# Minibinder substitutions against a plant UspA domain-containing protein

The target is a UspA domain-containing protein from Embryophyta.

Target sequence: MDGERYIGVALDYSPSSRYALKWSIKNVLRENDHLIIVVVNKDNLLEGGQPALWEASGTPLIPLQEAENIIYQQNYQLTIDEELKTVLHEAVAKKIVVVFKVYWGDAKEKLCSSVVDVPLDYLVMGCRGLSSIKRAFMGSVSNYVVNNVPCPVTIVKLPPS

Starting binder sequence: SLTDEERSFARETPAAVKRLFLYFAKRLNEIVEKGEKLSPDVKEVALSHFRYYYRNFKLKGMNDLAEAAEKSIKTAEGQ

The two are predicted to dock like this:
Amino acid sequence: MDGERYIGVALDYSPSSRYALKWSIKNVLRENDHLIIVVVNKDNLLEGGQPALWEASGTPLIPLQEAENIIYQQNYQLTIDEELKTVLHEAVAKKIVVVFKVYWGDAKEKLCSSVVDVPLDYLVMGCRGLSSIKRAFMGSVSNYVVNNVPCPVTIVKLPPS
Amino acid sequence: SLTDEERSFARETPAAVKRLFLYFAKRLNEIVEKGEKLSPDVKEVALSHFRYYYRNFKLKGMNDLAEAAEKSIKTAEGQ
């Protein structure tokens, strides 16, 4: 509270991560907070065989306005569908500063890097990601991150249908 | 008097921003040396990134790097 907070939310577009984002905007984020949406892509490159110009270190922070442009989405391998757009604009209406940071590589390693690179004051994650195909308590990525980052982490469970 | 966007950009540590810029500038120079062109879409994103680095370096008082970022903007504009 003594200054601007930089709150990360890990997003891999899974139901758990989408819920965690919505939950954090409602329950954690406040006016003047910076919401850092951290996306980690696999190594599928979109710029014609050039490794992404920023692949080794991730992107700089990308304001929502730039991220909503289809050219930027294509170059960053971001997907901002209508559901996500609505959720992010809800954050903007609360005067939350929304930015993206995109990485390529191993999700658990790059999420940990984001905590140091930004740096993040706090990280929110869903319980499981897209790669969790079993009914485990926590996915391997969230479990790894909780045990290896120096900032507080909240793991948000997807409620039962 | 910083905007919300400038405050976000200024948050990244000088070491992290310098690393990103130097890598990106090297990649641009490699493309130019091979005689390759940036597609209009990639050119727009590249200019946005170099302008971000320029503003960040200026805000942090890193004037030599800000000058280098300005040169990268001009290089990307010529593509």
């Amino acid at each position: 509270m003594d200054g601007e907070r930089y709150i990360g939310v890990a997003l891999d577009y899974s139901p758990s991560s989408r819920y965690a984002l919505k939950w954090s905007i409602k329950n954690v984020l406040r006016e003047n907070d910076h919401l850092i949406i951290v996306v980690v892509n696999k190594d599928n490159l979109l710029e014609g065989g050039q490794p992404a110009l920023w692949e080794a270190s991730g992107t700089p922070l990308i304001p929502l306005q730039e991220a909503e442009n289809i050219i930027y989405q294509q170059n960053y391998q971001l997907t901002i569908d209508e559901e996500l757009k609505t959720v992010l604009h809800e954050a903007v209406a609360k005067k939350i500063v929304v930015v993206f940071k995109v990485y390529w590589g191993d999700a658990k390693e790059k999420l940990c890097s984001s905590v140091v690179d930004v740096p993040l004051d706090y990280l929110v994650m869903g319980c499981r990601g897209l790669s969790s195909i079993k009914r485990a308590f926590m996915g391997s990525v969230s479990n790894y991150v909780v045990n290896n980052v120096p900032c507080p982490v909240t793991i948000v469970k997807l409620p039962p249908s | 008097s910083l905007t919300d966007e400038e405050r976000s950009f200024a948050r990244e540590t000088p070491a992290a921003v310098k690393r990103l810029f130097l890598y990106f500038a090297k990649r641009l120079n490699e493309i130019v040396e091979k005689g390759e062109k940036l597609s209009p879409d990639v050119k727009e994103v590249a200019l946005s990134h170099f302008r971000y680095y320029y503003r960040n370096f200026k805000l942090k008082g890193m004037n030599d790097l800000a000058e280098a970022a300005e040169k990268s903007i001009k290089t990307a504009e010529g593509q």

All structures and binding effects here are model predictions, and experiments might show something different.

1. Q: What happens with S8K in the binder's first helix and R19S in its second? A: The mutant ranks lower than the start, which remains the running best. Binder Ser8 originally hydrogen-bonds to target His34, and binder Arg19 forms a salt bridge with target Asp117. The mutant cannot be placed reliably on the target, so loss of these interactions is only a plausible explanation.

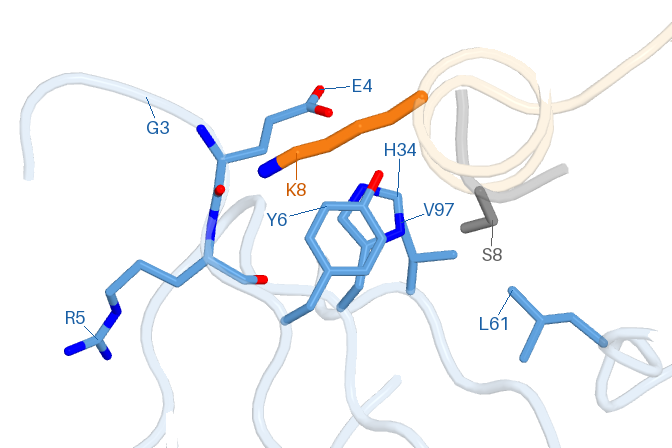
S8K overlaid on the earlier design's pose, with the old side chain gray, the new one orange, and target residues including Tyr6, His34 and Val97 blue. Only one of the repeated predictions is pictured each time, with dashes for its possible hydrogen bonds; only those that persist from model to model count as bonds in the text.

2. Q: How does Y52V, in the third helix, fare? A: It is predicted to weaken binding and is dropped. Binder Tyr52 rests against Pro60 in a target loop. Aromatic rings often stack well on proline, and valine may be too short to reach it, although the mutant's position on the target is uncertain.

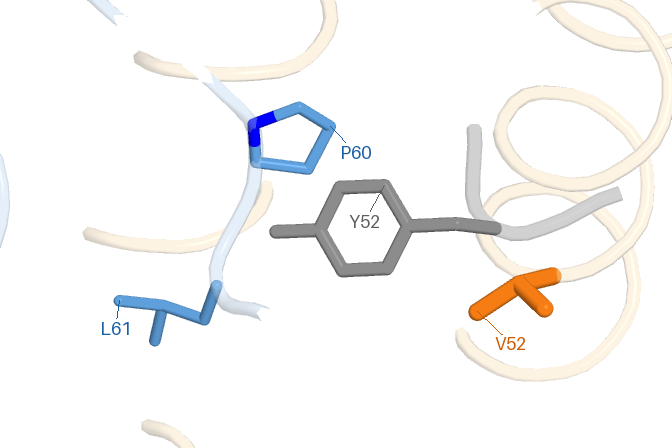
Y52V beside target Pro60 and Leu61.

3. Q: What comes of F9L in the first helix with F24Q in the second? A: The mutant ranks far higher and becomes the running best. Binder Gln24 keeps phenylalanine's packing against target Leu53 and Trp54 while adding hydrogen bonds to target Ser57 and the Gly58 backbone. Binder Phe9 only grazes the target, and Leu9 makes no lasting contact here. An amide that satisfies polar groups a phenyl ring cannot is the likelier explanation, but neither substitution is tested alone.

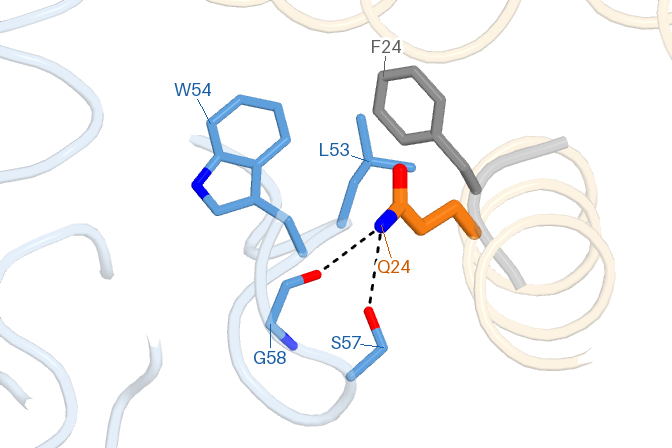
F24Q with target Leu53, Trp54, Ser57 and Gly58.

4. Q: What is the effect of D4N in the first helix and S39K in the loop before the third? A: The pair is predicted to be beneficial, and both carry forward. Binder residue 4 lies against target Val97 either way, while Lys39 finds no stable partner where serine brushed target Gln50. Binder Asp41 trades packing on target Ile71 for a hydrogen bond to Asn75. Removing negative charge near target Glu4 may also help.

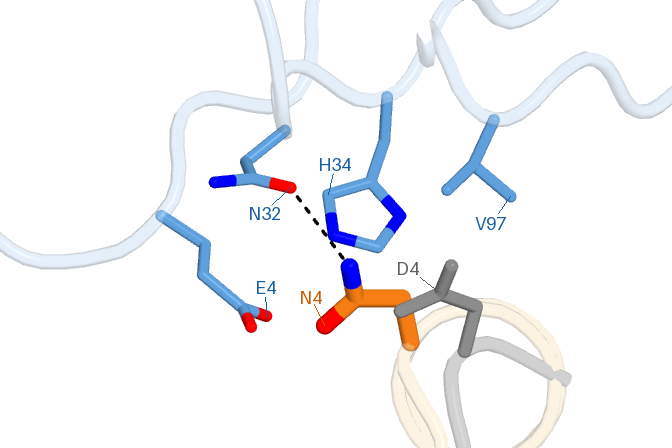
D4N among target Glu4, Asn32, His34 and Val97.

5. Q: How do R19K and L20Y, neighbours in the second helix, compare with the running best? A: The mutant scores below it and is set aside. Binder Lys19 preserves the salt bridge to target Asp117. Binder Tyr20 still meets target Ser57 and adds hydrogen bonds to Lys101 and Asp117, but gives up leucine's packing on Thr59 and Pro60. The new polar contacts may not repay that lost fit.

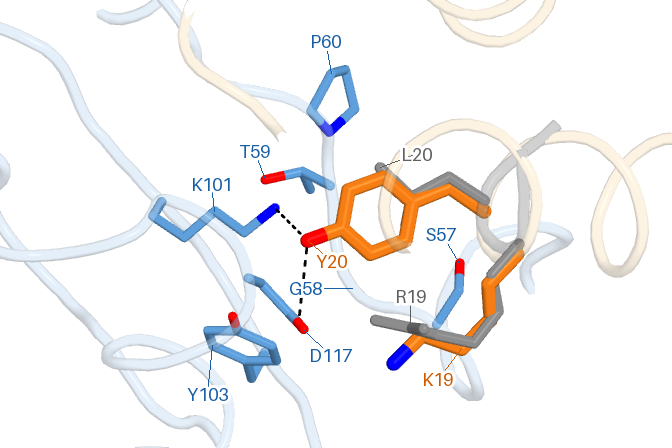
L20Y and R19K with target Ser57, Thr59, Pro60, Lys101 and Asp117.

6. Q: What follows from T13F, in the loop after the first helix, and Y23V, in the second helix? A: The pair is predicted to be strongly deleterious and is dropped. Binder Thr13 has only glancing contacts, whereas Phe13 takes over binder Glu12's backbone hydrogen bond to target Val118. Binder Val23 retains target Ser57 but loses Ala56, and binder Arg11 and Ile31 also lose packing. A shifted loop, the missing tyrosine ring, or both could be responsible.

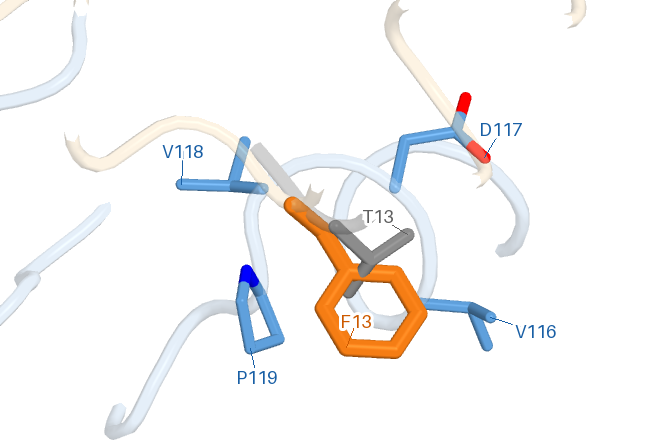
T13F beside target Val116, Asp117, Val118 and Pro119.

7. Q: What about L20D in the second helix with E44I in the third? A: The mutant ranks far lower, so the running best stands. Binder Asp20 gains a hydrogen bond to target Ser57 and a salt bridge to Lys101, but leaves Thr59 and Pro60. Binder residue 44 shifts from target Tyr72 to Ile71. Stripping water from a carboxylate at leucine's packing site may cost more than the salt bridge returns.

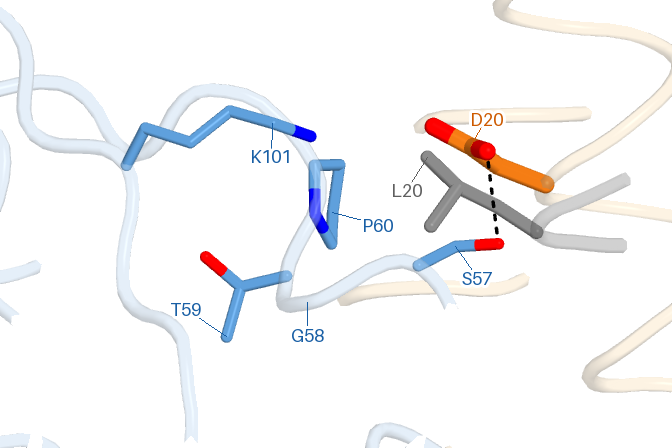
L20D with target Ser57, Thr59, Pro60 and Lys101.

8. Q: How does N4S, early in the first helix, fare? A: It is predicted to strengthen binding and joins the running best. Binder Asn4 packs against target Val97, whereas Ser4 only skims Glu4, His34 and Val97. Elsewhere, binder Thr13 gains a backbone hydrogen bond with target Asp117 and packing on Pro119, and binder Lys39 gains a backbone hydrogen bond to target Gln50. The local contacts do not explain the gain; a smaller residue may let the binder settle differently.

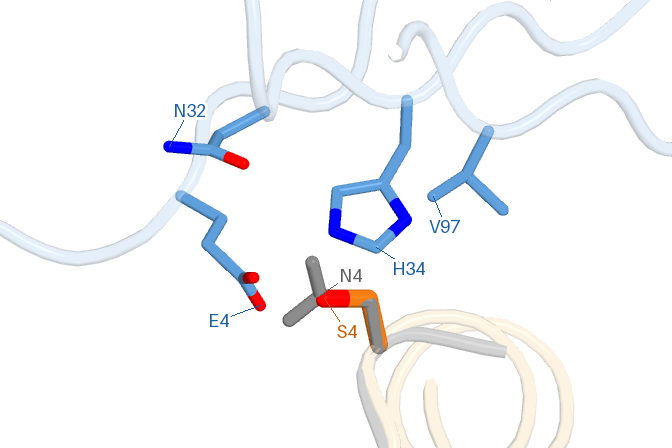
N4S among target Glu4, Asn32, His34 and Val97.

9. Q: What happens with R7K in the first helix and Y53H in the third? A: The pair is predicted to be damaging and is not kept. Binder Lys7 holds the salt bridge to target Glu4 without arginine's packing, and binder His53 loses tyrosine's contact with target Pro60. Binder Gln24 also loses its hydrogen bonds to target Ser57 and Gly58. Keeping a charge and a ring seems insufficient when their shapes change.

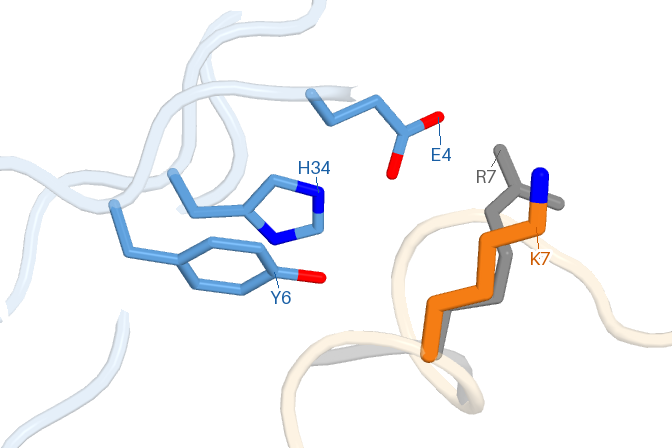
R7K with target Glu4, Tyr6 and His34.

10. Q: What is the effect of R11V in the first helix with the loop substitution K39R? A: The mutant scores far below the running best and is discarded. Binder Arg11 lies against target Tyr6, Val118 and Pro119, hydrogen-bonds to the Pro119 backbone and pairs with Asp121. Valine offers only packing on target Tyr6 and Leu61. Binder Arg39 loses lysine's contacts with target Gln50. Losing Arg11's reach and charge probably matters more, though this pair cannot separate the effects.

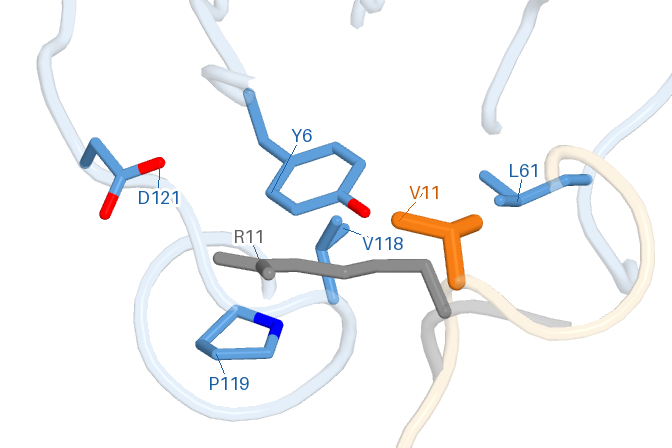
R11V with target Tyr6, Leu61, Val118, Pro119 and Asp121.

11. Q: What does S8A do in the first helix? A: It is predicted to weaken binding, so serine stays. Binder Ala8 still touches target His34, but its side chain cannot hydrogen-bond to it. A new backbone bond from binder Ser4 to that histidine appears, while those from binder Thr13 and Lys39 to the target vanish. This single substitution suggests that the hydroxyl contributes beyond simple packing.

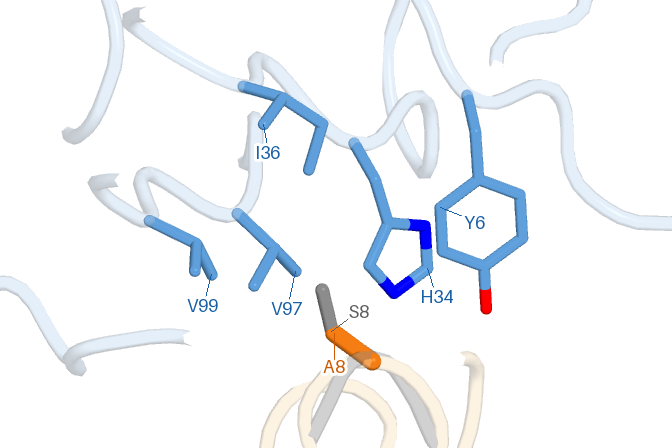
S8A with target Tyr6, His34, Ile36, Val97 and Val99.

12. Q: How do E5F in the first helix and the loop substitution K39T fare? A: The mutant ranks lower, and neither carries forward. Binder Glu5 is marginal to the interface, while Phe5 settles on target Leu61 and Pro63. However, binder Leu9, which by now packs there, loses those contacts, and binder Thr39 lets go of target Gln50. The ring seems to replace existing packing rather than add to it.

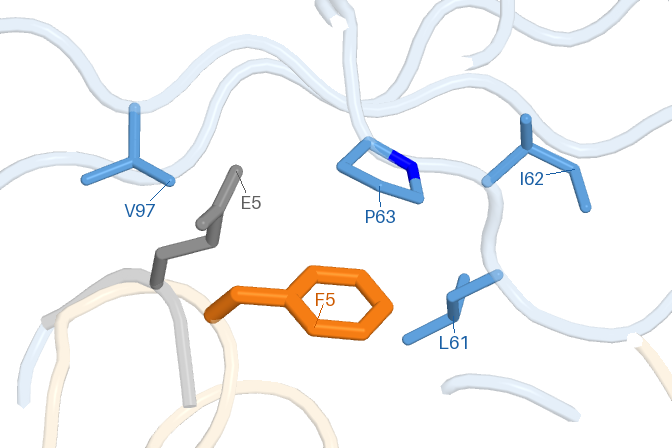
E5F beside target Leu61, Ile62, Pro63 and Val97.

13. Q: What comes of A16S in the second helix? A: It is predicted to be deleterious, so alanine remains. Binder Ser16 keeps the packing against target Asp117 and adds a hydrogen bond to its backbone. Meanwhile binder Thr13 loses its own backbone bond with Asp117, and binder Tyr52 loses packing on target Leu61. The hydroxyl may be competing for a backbone that already has a partner.

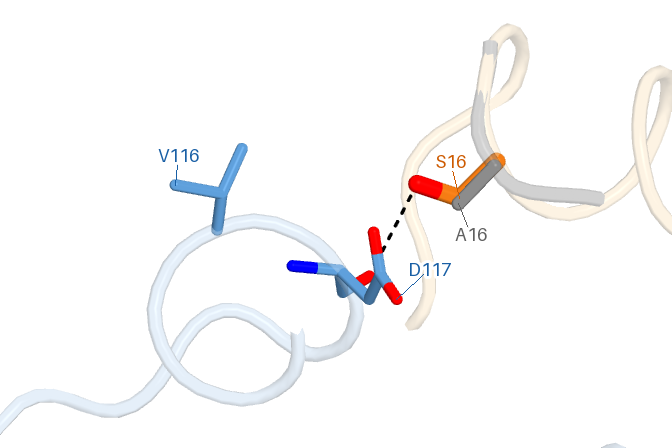
A16S beside target Val116 and Asp117.

14. Q: What does L20D do on its own in the second helix? A: It is predicted to weaken binding greatly, and leucine stays. Binder Leu20 sits against target Ser57 and Thr59, while the mutant yields no dependable arrangement to inspect. Aspartate here is therefore enough for a large predicted loss without E44I, consistent with a site that prefers nonpolar packing to a short, charged group.

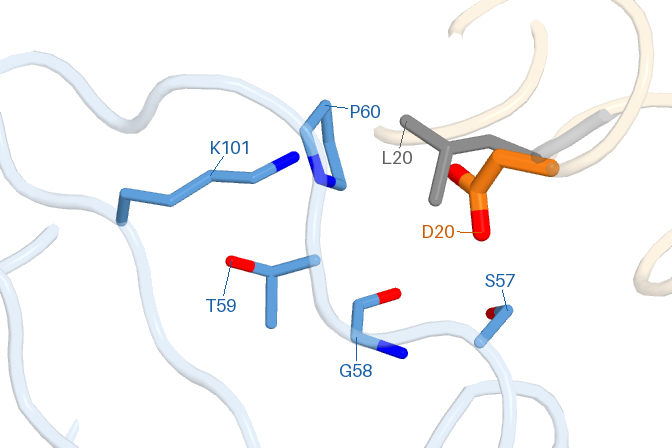
L20D overlaid on the earlier design's pose, with target Ser57, Thr59, Pro60 and Lys101.

15. Q: What happens with V45L and A46W in the third helix? A: The mutant ranks far lower and is dropped. Binder Val45 nestles among target Trp54, Tyr72, Asn75 and Tyr76, and leucine loses Trp54. Binder Trp46 reaches target Leu53 and hydrogen-bonds to Gln50, where alanine makes little contact. Yet binder Tyr23 leaves target Ser57, and binder Gln24 loses its hydrogen bonds, suggesting that the added bulk disturbs the neighbouring helix's fit.

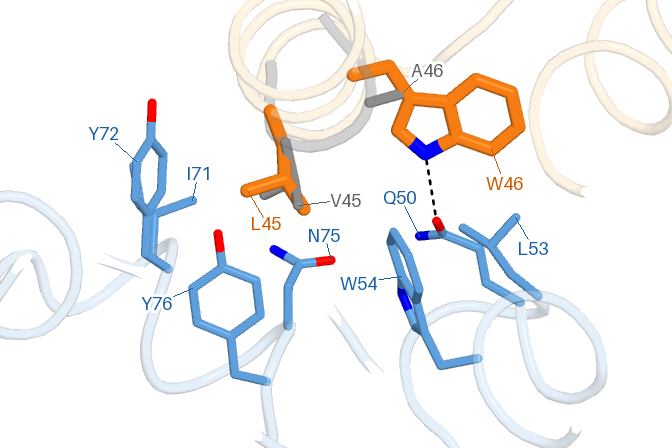
V45L and A46W with target Gln50, Leu53, Trp54, Tyr72, Asn75 and Tyr76.

16. Q: How does L9I, in the first helix, compare with the running best? A: It scores below it and is not kept. Binder Leu9 packs against target Leu61 and Pro63, whereas Ile9 has no persistent contact, and binder Ser8 loses packing on target His34. Isoleucine is the same size but branches closer to the backbone, which may keep it from reaching this patch.

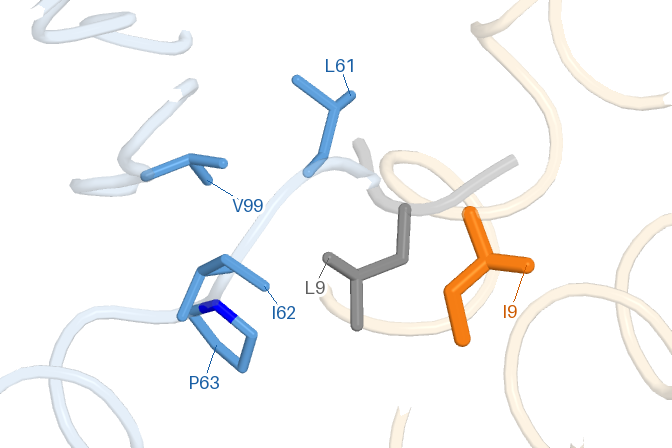
L9I with target Leu61, Ile62, Pro63 and Val99.

17. Q: What follows from S8T in the first helix and E12Y in the adjoining loop? A: The pair is predicted to be highly damaging, leaving the running best unchanged. Binder Thr8 keeps the hydrogen bond to target His34 and adds packing on Tyr6 and Val99. Binder Tyr12 packs broadly, but replaces glutamate's salt bridge to target Lys101 with a hydrogen bond and loses the bond to the Leu61 backbone. Binder Thr13 also loses its hold on target Asp117 and Pro119. Extra packing apparently cannot replace this polar network.

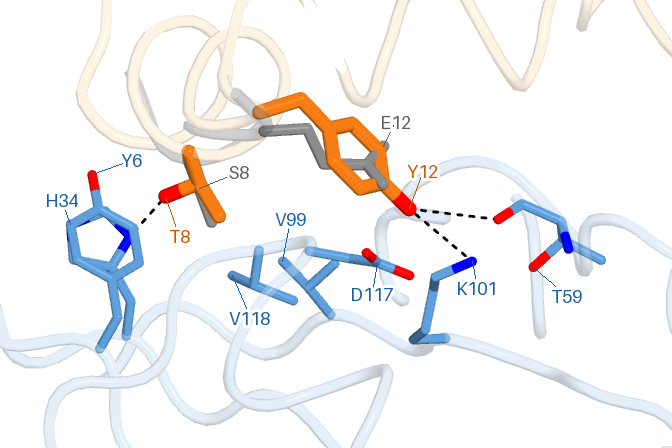
E12Y and S8T with target Tyr6, His34, Val99, Lys101, Asp117 and Val118.

The overall best is mutant 8, which carries D4S, F9L, F24Q and S39K relative to the start. It ranks far higher than the start, and its interface is predicted with confidence.

Final binder sequence: SLTSEERSLARETPAAVKRLFLYQAKRLNEIVEKGEKLKPDVKEVALSHFRYYYRNFKLKGMNDLAEAAEKSIKTAEGQ

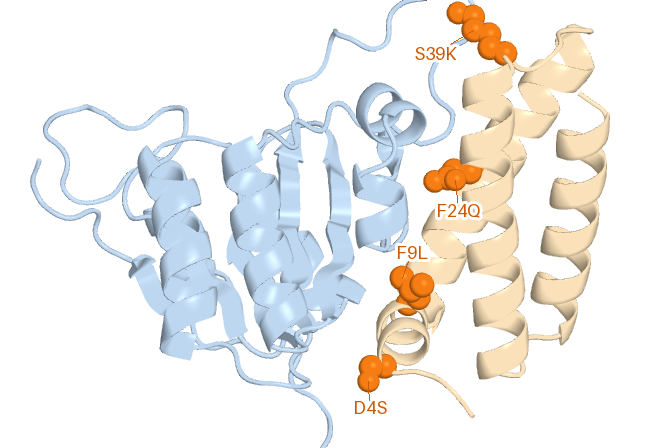
The final complex, with the target pale blue, the binder pale orange and the side chains that differ from the start as orange spheres.

Around the binder's first helix and the following loop, the predictions favor matched charges: Arg7 for target Glu4, Arg11 for target Asp121 and Glu12 for target Lys101. They also favor serine at binder position 4, a serine hydroxyl at 8 for target His34, and leucine at 9 for target Leu61 and Pro63.

In the second helix, the favored design sets Ala16 and Arg19 against target Asp117, nonpolar Leu20 against target Ser57 and Thr59, and Tyr23 against target Ala56 and Ser57. Binder Gln24 supplies an amide for target Ser57 and the Gly58 backbone. In the third helix, compact Val45 and the His49 ring meet target Trp54 and Tyr76, while binder Tyr52 and Tyr53 cover target Pro60.

The predictions disfavor aspartate at binder position 20 most clearly, along with alanine at 8, isoleucine at 9, serine at 16 and valine at 52. Paired substitutions also argue, less directly, against extra bulk at 45 and 46, aromatic rings at 12 and 13, and valine at 11 or 23. On this target, a new contact tends to be disfavored when it displaces established packing or hydrogen bonds.